Side-chain changes in a nanobody against a Bradyrhizobium DUF6894 domain-containing protein

The target is a DUF6894 domain-containing protein from Bradyrhizobium: MPRYYFDLKDGNGTTPDEEGLDLRDLDAAQDEAARSLGGMAHDAVATLSGSGAEQMEIEVRDDAGPVMTVRFSFAISRNKVS

The starting nanobody, numbered sequentially along its chain, is: QVQLQESGGGLVQAGGSLRLSCAASERISAHYAVGWFRQGPGKEREFAAAITMYRGTTYYADSVKGRFTISRDNDKNTVYLQMNSLKPDDTAVYYCAAGRHYFYDDLGDEDSYDYWGQGTQVTVSS

The two are predicted to dock like this:
Amino acid sequence: MPRYYFDLKDGNGTTPDEEGLDLRDLDAAQDEAARSLGGMAHDAVATLSGSGAEQMEIEVRDDAGPVMTVRFSFAISRNKVS
Amino acid sequence: QVQLQESGGGLVQAGGSLRLSCAASERISAHYAVGWFRQGPGKEREFAAAITMYRGTTYYADSVKGRFTISRDNDKNTVYLQMNSLKPDDTAVYYCAAGRHYFYDDLGDEDSYDYWGQGTQVTVSS
Repeated sequence: MPRYYFDLKDGNGTTPDEEGLDLRDLDAAQDEAARSLGGMAHDAVATLSGSGAEQMEIEVRDDAGPVMTVRFSFAISRNKVS
Repeated sequence: QVQLQESGGGLVQAGGSLRLSCAASERISAHYAVGWFRQGPGKEREFAAAITMYRGTTYYADSVKGRFTISRDNDKNTVYLQMNSLKPDDTAVYYCAAGRHYFYDDLGDEDSYDYWGQGTQVTVSS
């Protein structure tokens, strides 16, 4: 099985995935990236207070280089201050 | 590839405190959650606490809420379990575990974790 690496990019910069996962194909790698990014997004929402915006992405690589990027962003604009 | 080693176990009197450490062989990726599980004599292994590595969200079993605190030190690749107000029923082998974290995961489920330490014994005497 090919090995894929899931690098995180967000407001704090790039965190390389040095471990990777052996997955059967590109569809499995896409599913892994989306599900992992969903967990990170849920975690980010849990810590958000008031108005704000979050942007994060996973760049998927194999041994030949980048193969896809999965992005998630959200913003909260509160119309009522209190 | 991540290797986990627990430390900090020992013998303590009821009402006492211990801090367990889970040292990782390398930086624990933001993709991960780290959990503590425990297995008492003659019992099944059960969830105690977990923390997500991306933003540090914490989860606790009802039996330890208010007494145990999970935390992390990213600079030391270490997750801690501070255990206060210990009871004889807290006697167990405590295991540290790590796994990739997904939105729908139940972090109290052992199947969410791929890497496990060998455990450290905690004994609480009356």

All structures and binding effects here are computed estimates, which only experiments could confirm.

1. Arg100Ser against the starting design, our first template, gives a large predicted binding advantage to the template. Arg100, in the binder's CDR3, forms salt bridges with the target's Asp17 and Glu32 and lies against its Leu21. Serine has neither the charge nor the reach to do this, which probably explains why the candidate cannot be placed reliably on the target. Arg100 stays.

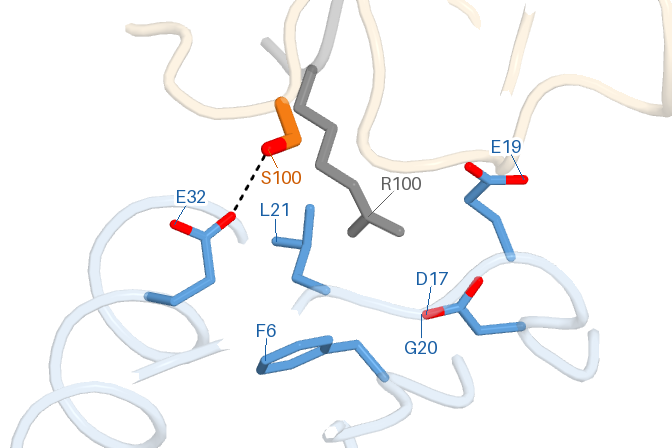
Arg100Ser, with the old side chain in gray, the new one in orange and target residues, including Asp17, Leu21 and Glu32, in blue. Each close-up shows one of several predicted models, with close polar atoms joined by dashes; the text follows the consensus of the predictions, so the two can differ.

2. Thr57Ser in the binder, compared with the template, produces about equivalent predicted binding. This CDR2 threonine hydrogen bonds to Asp43 on a target helix, and serine makes the same bond. The hydroxyl survives the change, so the methyl group that is removed appears to add little. With no clear gain, the template keeps Thr57.

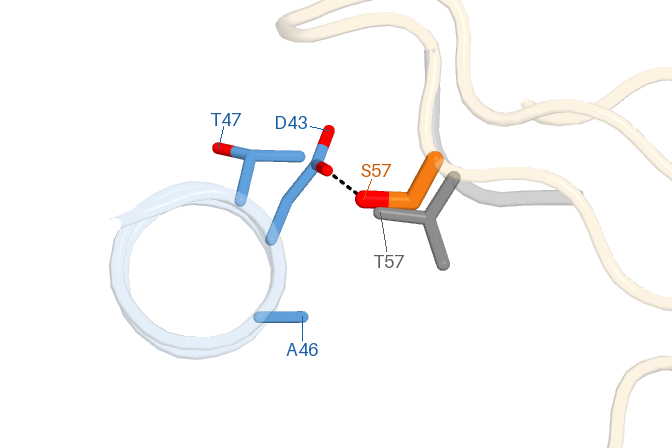
Thr57Ser beside target residues Asp43, Ala46 and Thr47.

3. For the Tyr32Pro candidate, computed affinity is far lower than the template's. Tyr32 in CDR1 hydrogen bonds to Glu19 in a target loop, whereas the proline version yields no trustworthy binding geometry. Proline removes the hydroxyl and also restricts the backbone, so the cause could be the missing bond, a distorted CDR1 or both. The change is dropped.

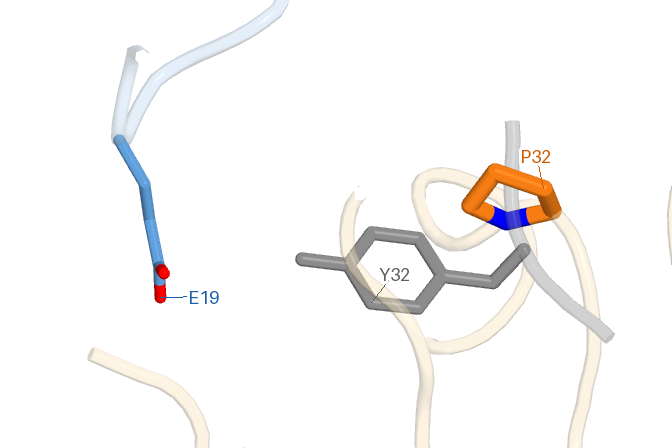
Tyr32Pro beside target residue Glu19.

4. Arg55Gly is predicted to make the binder less potent at binding than the template. Arg55 in CDR2 forms a salt bridge with target Glu54, rests along Asp43, Ala44 and Thr47, and hydrogen bonds to Asp43 through its backbone. Glycine only grazes Asp43 and Thr47, and the binder's Tyr54, His101 and Tyr102 also lose some packing. The long, charged side chain seems to help seat the binder against this helix, and it is retained.

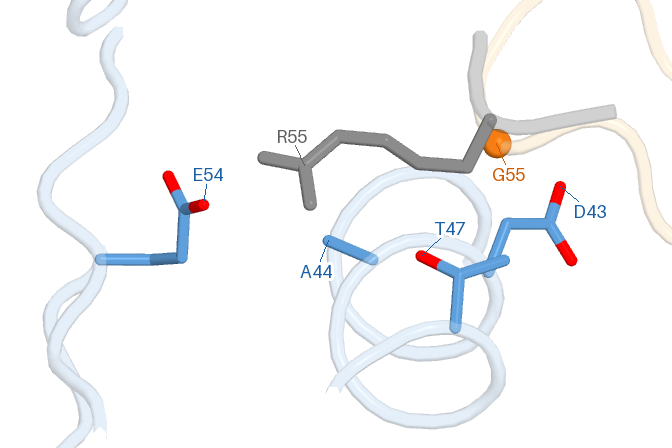
Arg55Gly with target residues Asp43, Ala44, Thr47 and Glu54.

5. In the Tyr104Phe candidate, modelled binding is about as strong as in the template. Tyr104 in CDR3 hydrogen bonds to target Arg35 and leans against it, while phenylalanine makes no lasting contact with the target. Since losing the interaction costs so little, it is probably peripheral. The template keeps Tyr104.

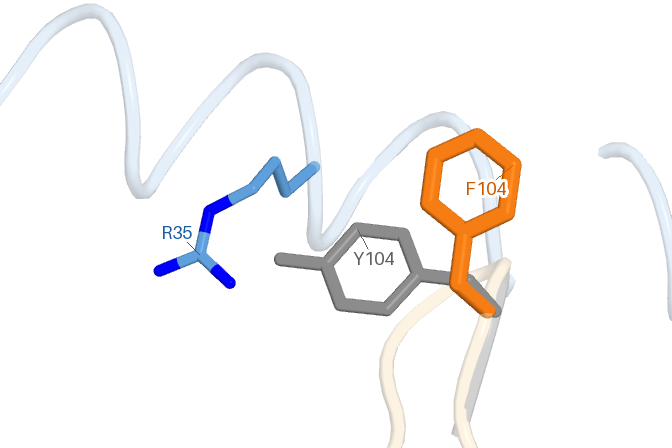
Tyr104Phe beside target residue Arg35.

6. Tyr54Met versus the template comes out heavily in the template's favor for predicted binding. The ring of Tyr54 in CDR2 sits among target Leu8, Asp10, Met40, Asp43 and Met56, with a hydrogen bond to Asp10. The methionine candidate finds no convincing arrangement on the target. This partly greasy, partly acidic patch likely suits a rigid ring with a polar tip better than a flexible hydrophobic chain. Tyr54 stays.

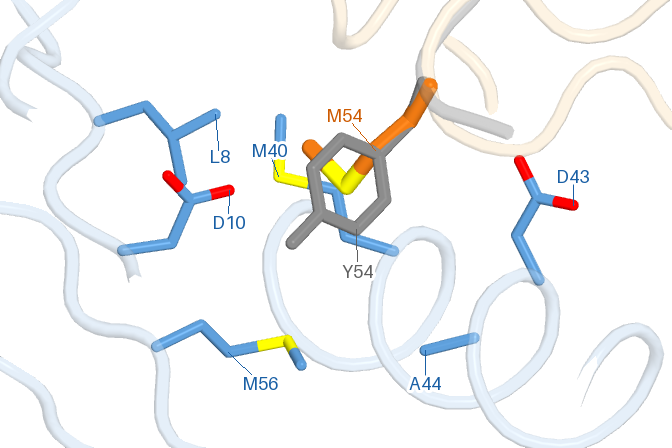
Tyr54Met laid onto the earlier design's pose, with target residues including Leu8, Asp10, Met40 and Met56.

7. His31Phe produces much looser predicted binding than the template. His31 in CDR1 hydrogen bonds to the target's Ser36 and to the backbone of its Phe6, while nestling against Phe6 and Met40. With phenylalanine there, the binder's placement becomes uncertain. A somewhat larger ring with no nitrogens cannot make those bonds, which suggests that being aromatic is not enough here. The change is set aside.

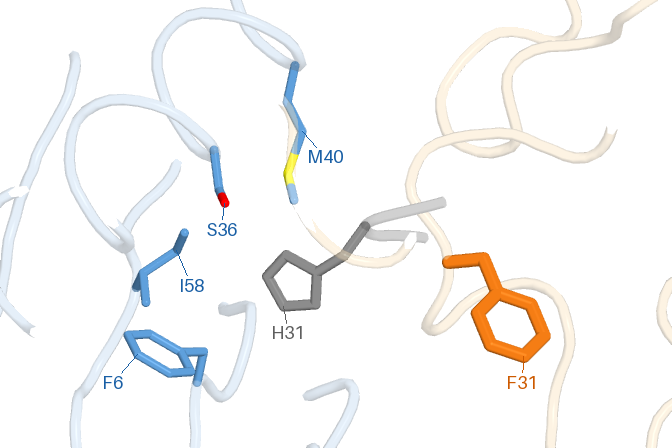
His31Phe with target residues Phe6, Ser36, Met40 and Ile58.

8. With His31Ile, expected affinity is lower than the template's. Isoleucine still touches target Met40 but gives up histidine's interactions with Phe6 and Ser36. Contacts also move in CDR3, where the hydrogen bond to target Glu32 passes from the binder's Tyr102 to His101. Hydrophobic contact apparently replaces only part of what histidine provides, so His31 remains.

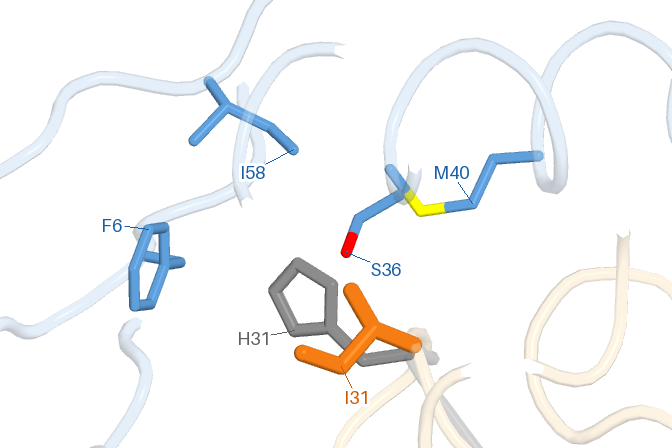
His31Ile with target residues Phe6, Ser36, Met40 and Ile58.

9. Ala30Pro is predicted to make the binder more potent at binding than the template. Ala30 in CDR1 only brushes target Leu8 and Met40, whereas proline settles against Leu8, on a strand, and Thr15, in a loop. Its ring plausibly fills space that a methyl group leaves open, and it may also steady CDR1. This candidate becomes the template.

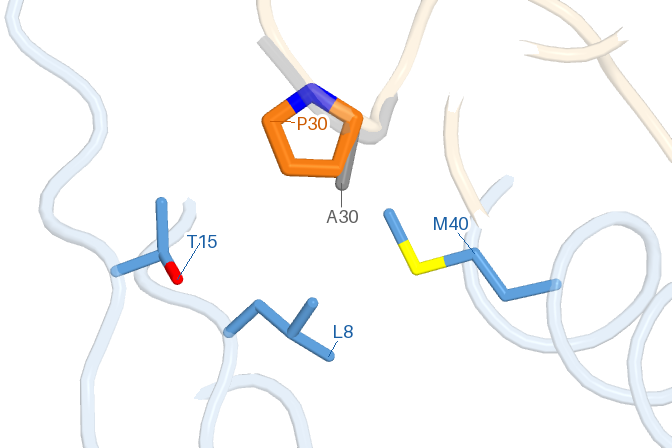
Ala30Pro with target residues Leu8, Thr15 and Met40.

10. In the Arg55Tyr candidate, modelled binding is far weaker than in the new template. Tyrosine lies against target Met40, Asp43 and Ala44, but the salt bridge to Glu54 and the backbone hydrogen bond to Asp43 are gone. The binder's His31 also loses its hold on target Ser36 and Met40, and binder Glu26 ends up near the similarly charged target Glu19. Aromatic bulk seems a poor substitute for arginine's polar interactions, and Arg55 is kept.

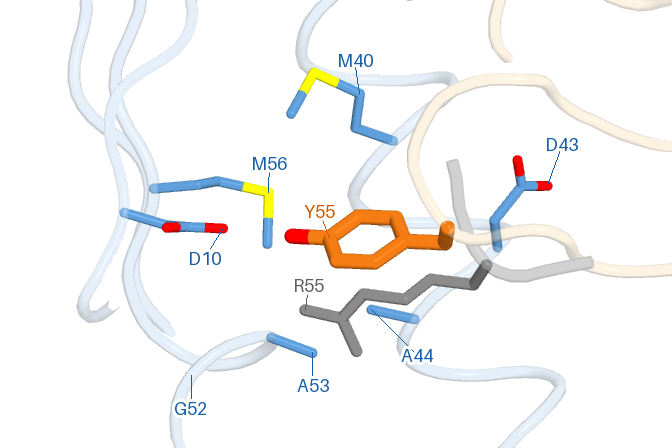
Arg55Tyr with target residues including Asp10, Met40, Asp43 and Ala44.

11. Gly56Asn against the template is roughly a tie in predicted binding. Both residues at this CDR2 position merely skim target Asp43, so the added amide finds no real partner. The binder's Tyr54 loses its packing against Asp43 at no evident cost. The template keeps Gly56.

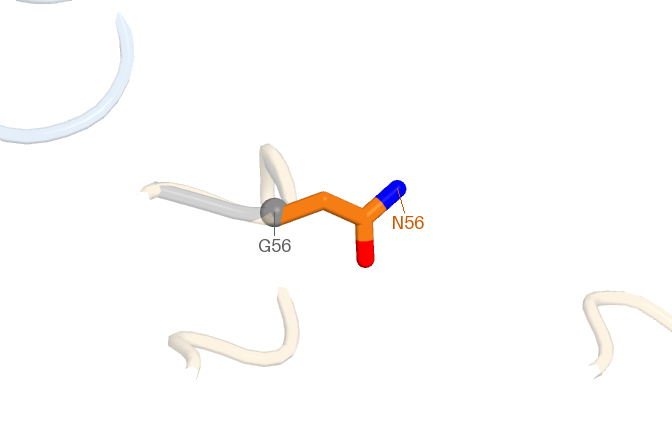
Gly56Asn, with no target residue near enough to be drawn.

12. Arg100Asn, compared with the template, produces far looser computed binding. In this template Arg100 pairs with target Asp17, Glu19 and Glu32 and rests on Leu21. Asparagine manages only a hydrogen bond to Glu32, while the binder's His101 and Phe103 lose contact with target Gly39 and Gly38, respectively. Together with the serine result, this suggests that the acidic cluster calls for length and positive charge. Arg100 stays.

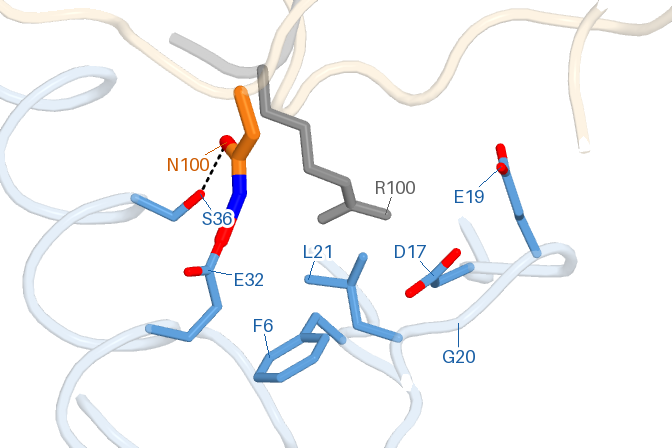
Arg100Asn with target residues including Asp17, Glu19, Leu21 and Glu32.

13. For Tyr115Asn, predicted affinity is similar to the template's. Tyr115, at the end of CDR3, hydrogen bonds to target Glu19, and the shorter asparagine has no persistent contact. The bond may be dispensable because the binder's Tyr32 and Arg100 also engage Glu19. The change brings no clear benefit and is not carried forward.

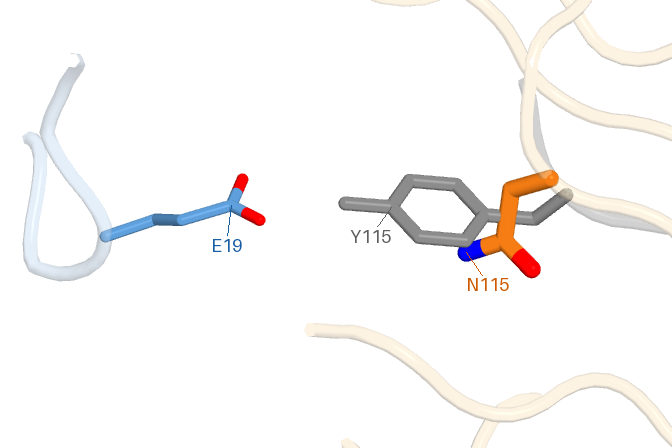
Tyr115Asn beside target residue Glu19.

14. His101Arg renders the binder more potent than the template in computed binding. His101 in CDR3 touches target Gly39, whereas arginine reaches Leu21 and Glu32, packing against both and forming a salt bridge with the glutamate. The binder's Tyr104 also gains contact with target His42. In exchange, Arg101 sits near the target's positive Arg35, and binder Tyr102 gives up its contacts with Glu32 and its packing against Arg35. The new interactions appear to outweigh those costs. This candidate, carrying both Pro30 and Arg101, becomes the template.

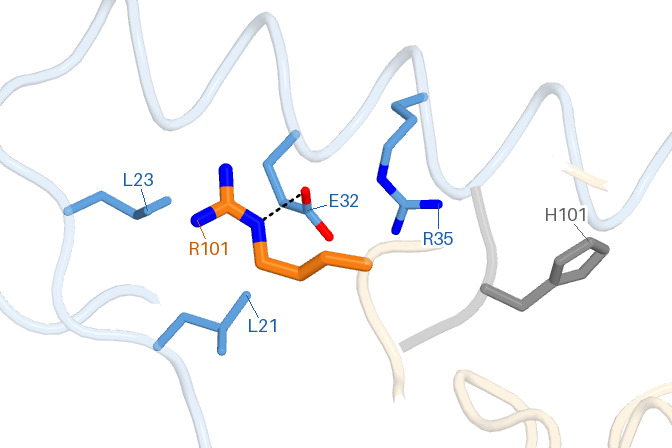
His101Arg, with the old binder laid onto the new pose, beside target residues Leu21, Leu23, Glu32 and Arg35.

15. In the Tyr54Gly candidate, binding is expected to be much weaker than in the template. Tyrosine here covers target Leu8, Asp10 and Met40 and hydrogen bonds to Asp10, while glycine scarcely reaches Leu8 and Thr15. The binder shifts, and its His31 and Tyr32 lose hydrogen bonds to target Phe6 and Glu19. New contacts from binder Arg27 and Ser29 do not compensate. The ring probably helps set the orientation of the whole binder, and Tyr54 is retained.

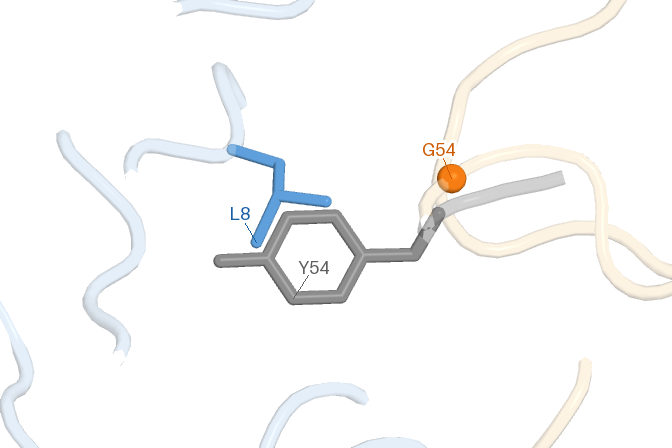
Tyr54Gly, with the old binder laid onto the new pose, beside target residue Leu8.

16. Arg55Tyr, now made in the template that contains Arg101, leaves a large predicted binding advantage with the template. Tyrosine hydrogen bonds to target Asp10 and contacts Met40, Asp43 and Ala44, but it cannot form the salt bridge to Glu54. The binder moves, separating its His31 from target Ser36 and Met40 and its Arg101 from Leu21. As before, accommodating the ring seems to disturb contacts well beyond CDR2. Arg55 stays.

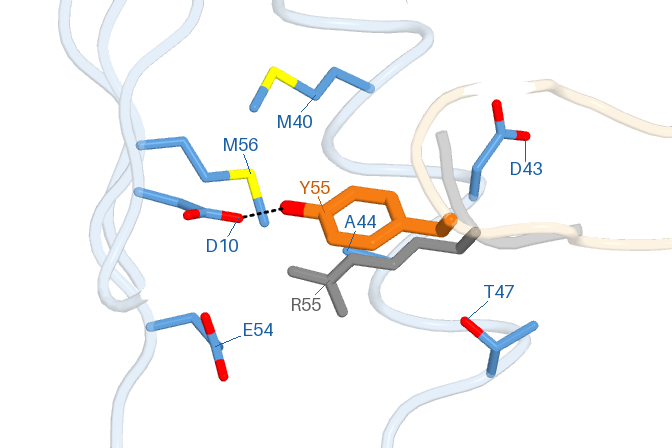
Arg55Tyr with target residues including Asp10, Met40, Asp43 and Glu54.

17. His31Asn produces much looser modelled binding than the template. Asparagine keeps contact with target Met40 but, although polar, reproduces neither the hydrogen bond to Phe6 nor the one to Ser36. The binder's Arg100 and Arg101 also come away from target Leu21. Taken with phenylalanine and isoleucine, this implies that the site depends on how histidine's ring positions its polar atoms, though the contacts do not clearly explain why isoleucine suffers least. His31 is kept.

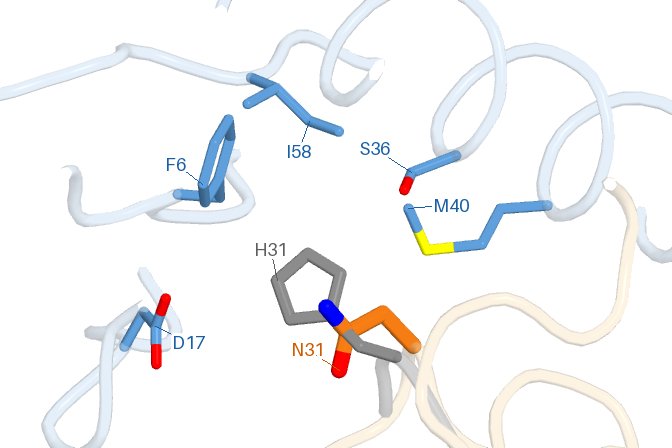
His31Asn with target residues including Phe6, Ser36 and Met40.

The best design overall is candidate 14, which carries Ala30Pro and His101Arg. Its interface is modelled with confidence, and it is predicted to bind far better than the starting nanobody.

Its sequence is: QVQLQESGGGLVQAGGSLRLSCAASERISPHYAVGWFRQGPGKEREFAAAITMYRGTTYYADSVKGRFTISRDNDKNTVYLQMNSLKPDDTAVYYCAAGRRYFYDDLGDEDSYDYWGQGTQVTVSS

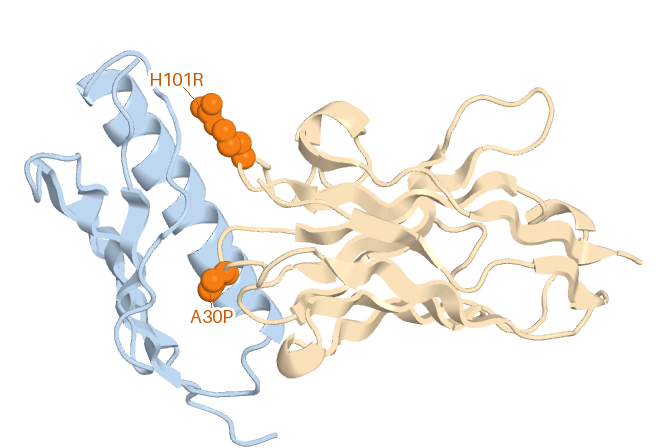
The whole final complex, with the target in pale blue, the binder in pale orange and the changed side chains, Pro30 and Arg101, as orange spheres.

Against this target, the predictions favor long, positive side chains facing the acidic residues: binder Arg100 at target Asp17 and Glu19, Arg101 at Glu32, and Arg55 at Glu54. Around the target's hydrophobic Phe6, Leu8 and Met40, they favor rings that both pack and hydrogen bond, namely binder His31 and Tyr54, with a compact proline at position 30 adding contact. Tyrosine is also strongly preferred to proline at binder position 32.

The predictions argue against short neutral residues at binder position 100, glycine or tyrosine at 55, and replacements at 31 or 54 that keep only part of the original chemistry. Positions 56, 57, 104 and 115 tolerate the single changes tried there without improving, so they look like the places with the most freedom, bearing in mind that the change at 57 keeps its hydrogen bond to target Asp43.